# Minibinder mutations against a Rozella allomycis EF-hand protein

The binder covered a largely helical surface of the EF-Hand 1, calcium-binding site domain-containing protein from Rozella allomycis. Nonpolar side chains occupied the middle of this patch, with polar and charged ones around its rim. All structures and binding effects described here came from computation rather than experiment.

Target sequence: MAELIPPFLTPKNQLSPLFEKIFTSIFKKYDLDQDGCLNKSELDAFALATNGEQFEEESLKKILELVEKNEQGFLTLKGFLQMYACQALADKDETWNDLKTHGFSYDYILEKMKRKEPIVPKHQIGRKNKSKKNHK

Starting binder, 66 residues: PSPEEERQIQEAFRELRELMEAGKYDEAQDLAIEIGDKHHDMSKKNHPFLLIAMIEIRKKRAEQNQ

The two are predicted to dock like this:
């Protein structure tokens, strides 16, 4: 199966480069003010889109205590990626469900890899922002 | 999941917490992975508990193995 998608995680249990890019693109969809962090409203929108409901308040507090957040207590991109690396290790099926919900089904990712095309959300419409290069 | 599977999940989470409190984070990581694999259809309310546990386990393992 030379055309299988790489694993979610490297041998050191960090997100692989492919999935780091994919989850970064999901994060940026919700980082509306482009400050590199998700505030409460943006994180609630992410949870609603992904799970059909907001995070329970107690669960969110515990997650934010454990992952990287900024000085205001907002989830950073690094914290978001930390969270998904842990989810991918513990719960691969839920991780695939989240990806599918955001336009990254298994078959779509595989198709983009075969064609060596950028892997962007399947339903993403061209953004109004400028054509500047994306930097992390 | 059935009421019996829900009880099995909650007992597994109890065992996971006990391993974490005992500082047995390698065993805790293996159990957390097993819980997710065995109960992949668990109710939505249980997924956050498994996620939070794995985040804590990995943080503690990193502190031990630095």

The binder lay against the target mainly through its third helix. Each variant added a mutation to the working design, meaning the best design up to that point, and was compared with it.

## L51Q

Binder L51, in helix 3, packed against target M83, C86 and Q87. L51Q appeared highly detrimental to predicted binding. The variant could not be placed reliably on the target, possibly because a polar amide is costly to bury beside methionine and cysteine.

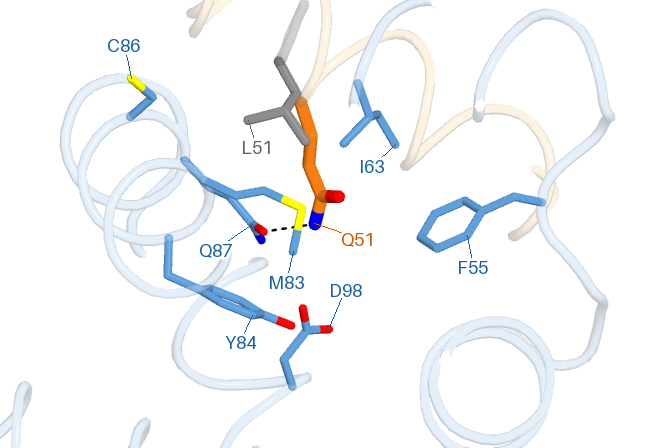
L51Q near target M83, C86 and Q87, with the old side chain gray, the new one orange and target residues blue. Only one of the repeated predictions is pictured each time, with dashes for its possible hydrogen bonds; the text counts only contacts that most of the models share.

## L50I

The neighboring L50 rested on target A90. Compared with the working design, L50I was predicted to reduce affinity sharply. Isoleucine only grazed A90, the hydrogen bond from binder H47 to target D91 disappeared, and binder H40 and R58 lost their packing on target D93 and N13, respectively. Moving the side-chain branch closer to the backbone may have unsettled the helix's seating.

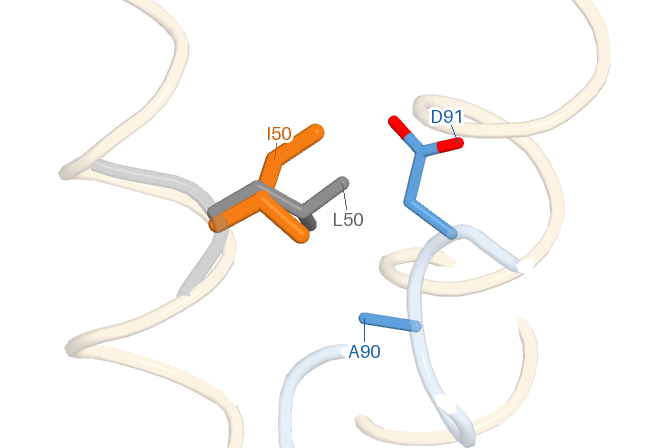
L50I with target A90 and D91.

## I33L

Binder I33, in helix 2, lay against target L89. The I33L change seemed to hurt predicted binding badly. Leucine still reached L89, but binder Q29 no longer did. That loss suggested a sensitivity to side-chain shape, though it hardly explained so large an effect.

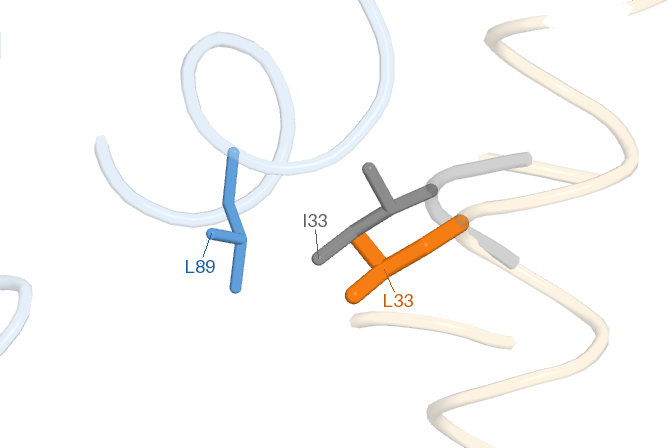
I33L with target L89.

## K59F

Binder K59, in helix 3, only brushed target E65 and L66. Under K59F, computed affinity held about steady. Phenylalanine settled against target L66 and Q82, but this packing at the edge apparently brought no net benefit. The working design kept lysine.

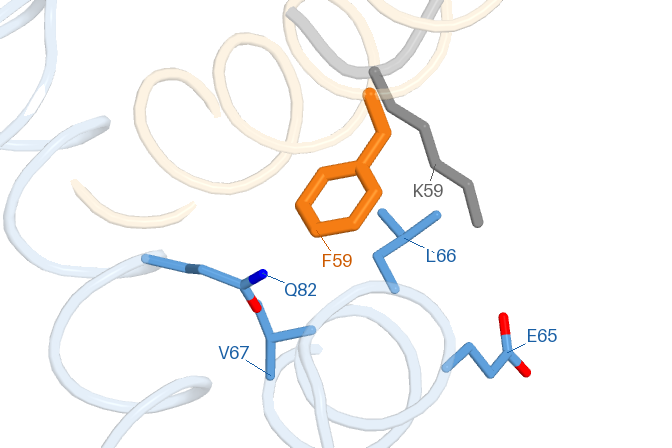
K59F with target E65, L66, V67 and Q82.

## L50Y

Tyrosine replaced the binder leucine that sat on target A90. Under L50Y, the modelled interface became much weaker. No dependable bound arrangement emerged, perhaps because the ring and its hydroxyl needed more room than this spot offered.

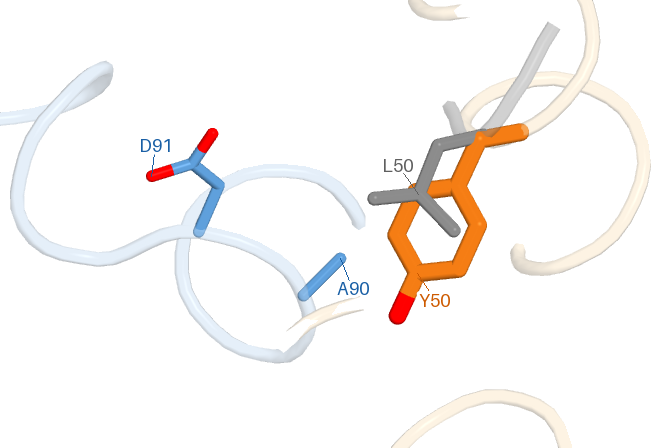
L50Y with target A90 and D91.

## L51V

Valine shortened binder L51, which had spanned target M83, C86 and Q87. In the L51V variant, the predicted interaction was greatly weakened. Valine kept only Q87, probably lacking the reach for the sulfur-containing side chains. New packing of binder H47 on target D91 and a hydrogen bond from binder K59 to the target L66 backbone did not compensate.

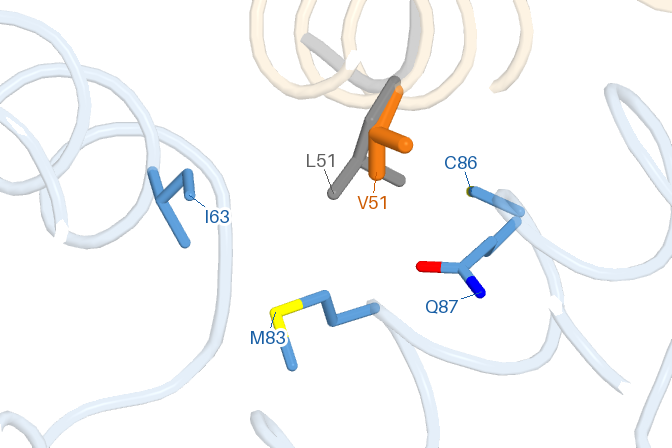
L51V with target I63, M83, C86 and Q87.

## E56L

Binder E56, in helix 3, had marginal contact with target L66. E56L appeared severely detrimental to modelled binding. The variant had no convincing position on the target, and the glutamate's faint contact did not explain why.

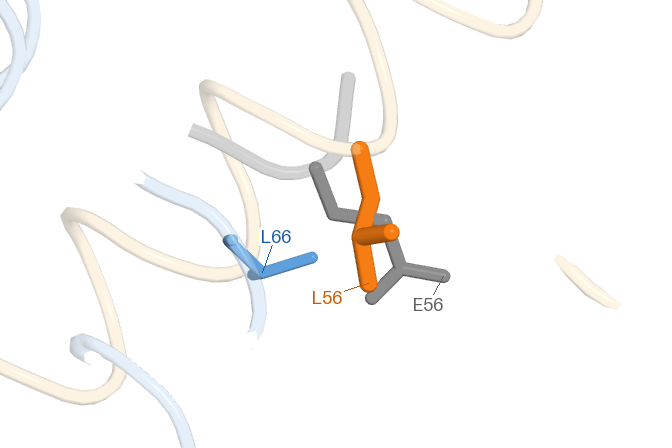
E56L with target L66.

## L51F

An aromatic ring replaced binder L51 at its seat on target M83, C86 and Q87. L51F was predicted to bind far more weakly than the working design. Phenylalanine retained M83 and Q87 and reached target I63, but lost C86. Together with the glutamine and valine results, this suggested a site needing both leucine's nonpolar character and its shape.

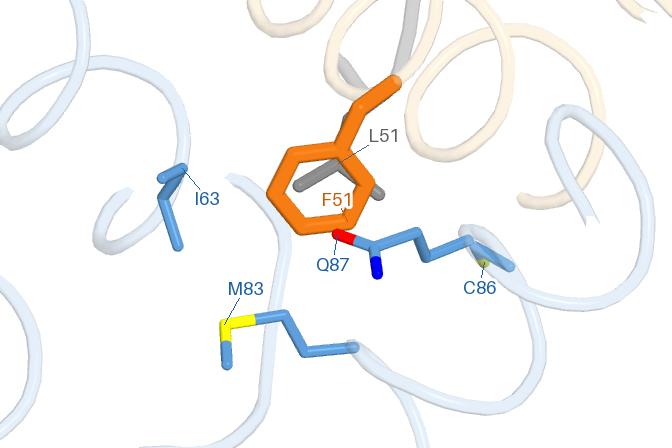
L51F with target I63, M83, C86 and Q87.

## R58Q

Binder R58, late in helix 3, packed against target N13 and L89 and hydrogen-bonded to the N13 backbone. The R58Q change seemed to help predicted binding. Glutamine gave up N13, kept L89 and added target C86, while binder I55 gained contact with target M83. A shorter, uncharged side chain may have let the helix sit more snugly on the nonpolar patch. R58Q entered the working design.

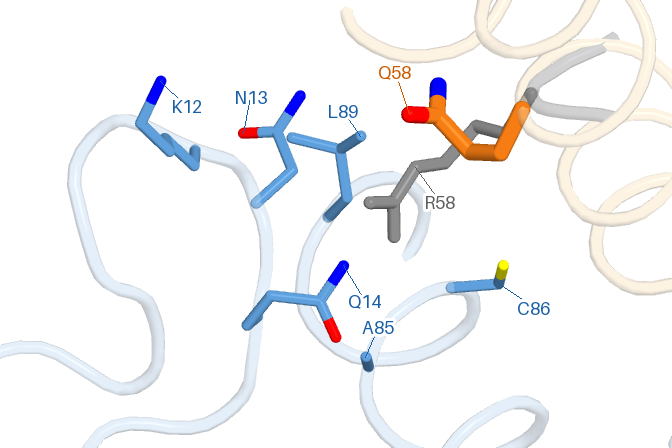
R58Q with target N13, C86 and L89.

## L50F

In the updated working design, binder L50 touched target A90 and D91. Under L50F, computed affinity went down. Phenylalanine kept A90 but lost D91, and the hydrogen bond from binder H47 to D91 disappeared, as it had with isoleucine. Leucine's shape probably suited this spot partly by leaving H47 well placed.

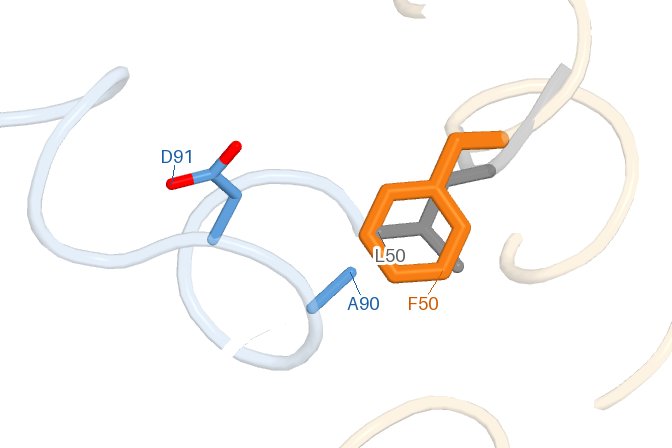
L50F with target A90 and D91.

## M54L

Binder M54, in the middle of helix 3, lay across target C86, L89 and A90. Under M54L, the predicted interface became far weaker. Leucine touched the same residues, but binder Q29 lost target L89, and binder H47 lost target E94 and traded its D91 hydrogen bond for simple packing. Binder E56 gained packing on target L66. These scattered changes suggested that a branched side chain shifted the binder where flexible methionine had fitted.

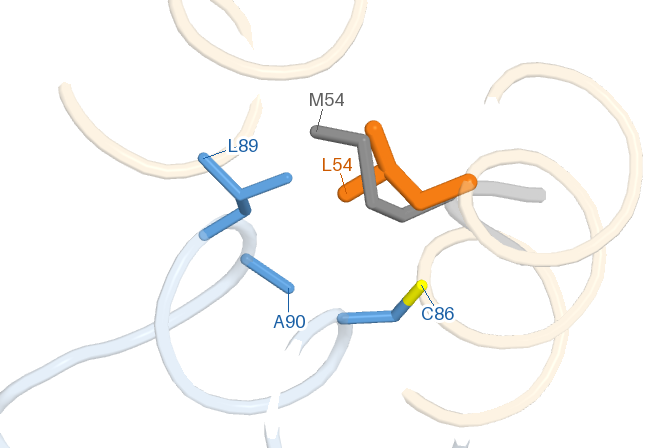
M54L with target C86, L89 and A90.

## I52F

Binder I52, in helix 3, nestled against target S59, K62 and I63. In the I52F variant, the modelled interaction was weakened. The ring had the same partners, so the contacts gave no clear cause, though its bulk may have fitted less well.

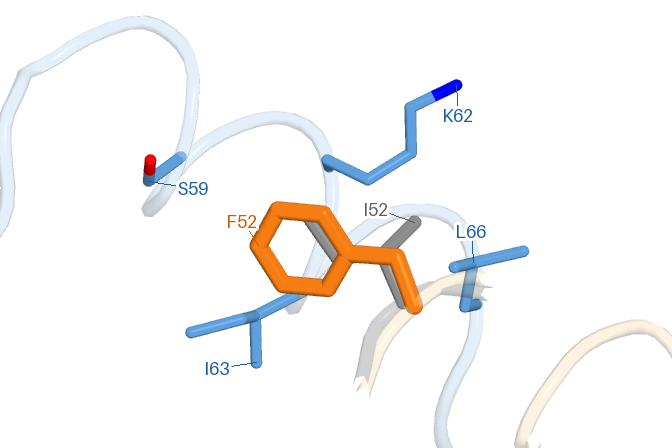
I52F with target S59, K62, I63 and L66.

## I55M

Binder I55, also in helix 3, packed among target I63, L66, V67, M83 and C86. I55M appeared largely inconsequential for predicted binding. Methionine kept all but V67, suggesting that this broad nonpolar site could accept another hydrophobic shape of similar size. Isoleucine stayed in the working design.

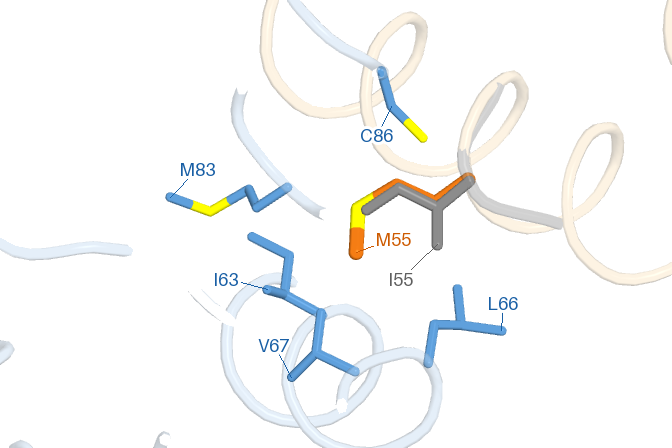
I55M with target I63, L66, V67, M83 and C86.

## M54K

Lysine replaced the binder methionine that covered target C86, L89 and A90. Relative to the working design, M54K was predicted to reduce affinity drastically. No reliable complex was obtained. Lysine is unbranched like methionine, but would probably have brought a charge onto a nonpolar surface.

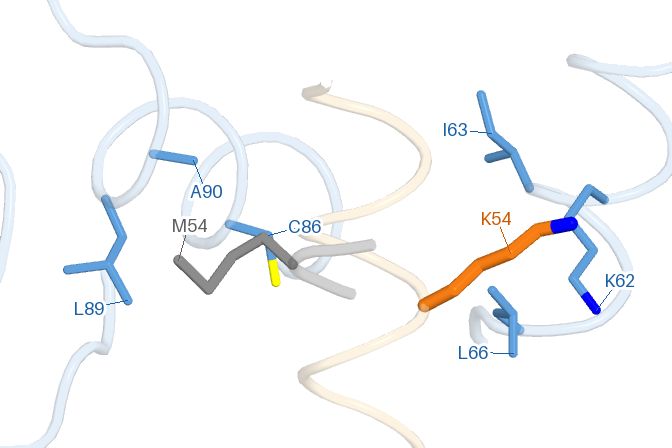
M54K laid onto the working design's pose, with target C86, L89 and A90.

## K44V

Binder K44, near the start of helix 3, skimmed target N51 and E53. The K44V change seemed to hurt computed binding. Valine packed against E53, but could not offer that acidic residue a positive charge. Its lower helix propensity may also have mattered.

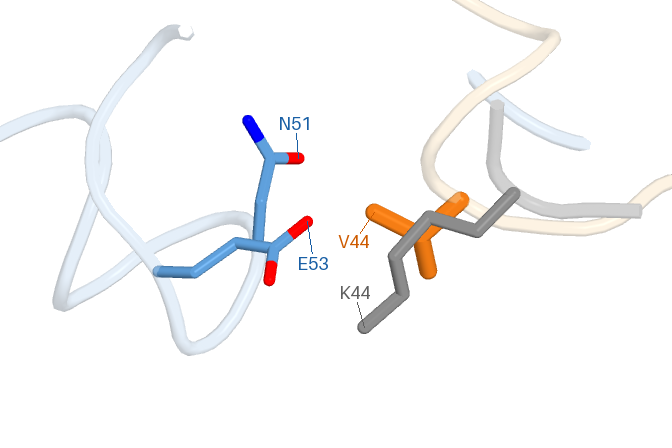
K44V with target N51 and E53.

## A32L

Binder A32, in helix 2, made only glancing contact with target A90. Under A32L, predicted affinity fell. Leucine found no steady target partner, while binder L50 lost target A90 and binder I55 lost target M83. The extra bulk may have nudged helix 3 out of place.

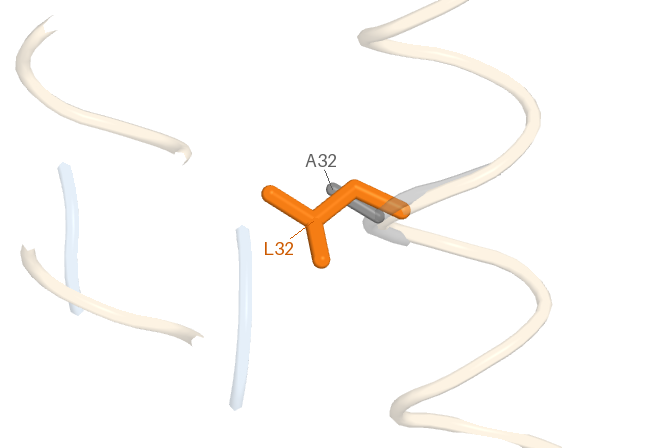
A32L, with no target residue close enough to be drawn.

## P48Q

Binder P48, early in helix 3, lay just within reach of target S59. Under P48Q, the modelled interface became stronger. Glutamine packed against S59 and hydrogen-bonded to it, which proline's side chain cannot do. That polar pairing probably contributed, and removing proline may also have eased the helix. P48Q joined the working design.

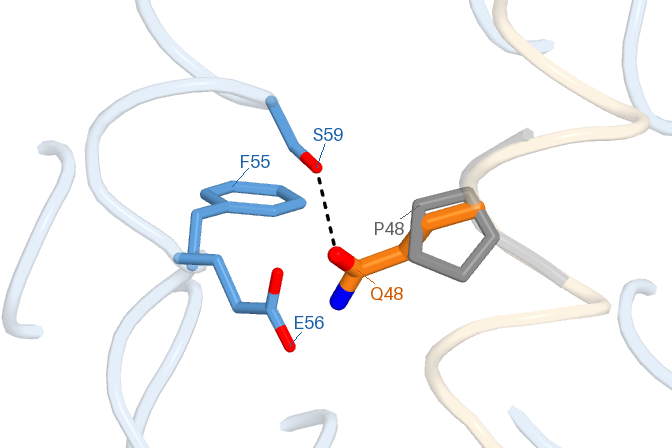
P48Q with target F55, E56 and S59.

## The resulting design

The best design overall carried P48Q/R58Q. It was predicted to bind far better than the starting binder, and its interface was modelled with confidence.

Final binder: PSPEEERQIQEAFRELRELMEAGKYDEAQDLAIEIGDKHHDMSKKNHQFLLIAMIEIQKKRAEQNQ

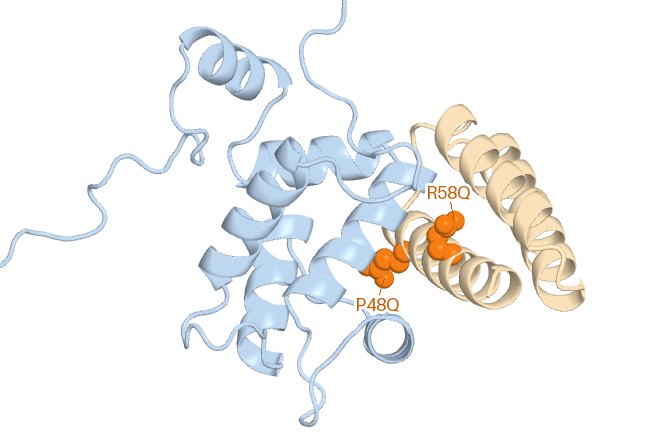
The whole final complex, with the target pale blue, the binder pale orange and the P48Q/R58Q side chains as orange spheres.

## What the predictions favored for this target

The predictions favored a closely fitted nonpolar face on binder helix 3: leucine at 50 over target A90, leucine at 51 against target M83, C86 and Q87, and methionine at 54 across target C86, L89 and A90. Isoleucine was preferred to phenylalanine at binder 52, beside target I63, while binder 55 accepted isoleucine or methionine. From helix 2, binder I33 and Q29 covered target L89.

Around that core, the models favored glutamine at binder 48, hydrogen-bonded to target S59, and at binder 58, against target C86 and L89. Binder H47 and H40 hydrogen-bonded to target D91 and D93, respectively, in the final model, although neither histidine was mutated.

The predictions argued against polar or charged residues at binder 51 and 54, aromatic rings at 50 to 52, and extra bulk at 32. Even the conservative swaps I33L, L50I and M54L were costly. Nonpolar replacements at the rim brought no predicted gain at binder 59 and losses at 44 and 56, so an added contact alone was a poor guide to a better design.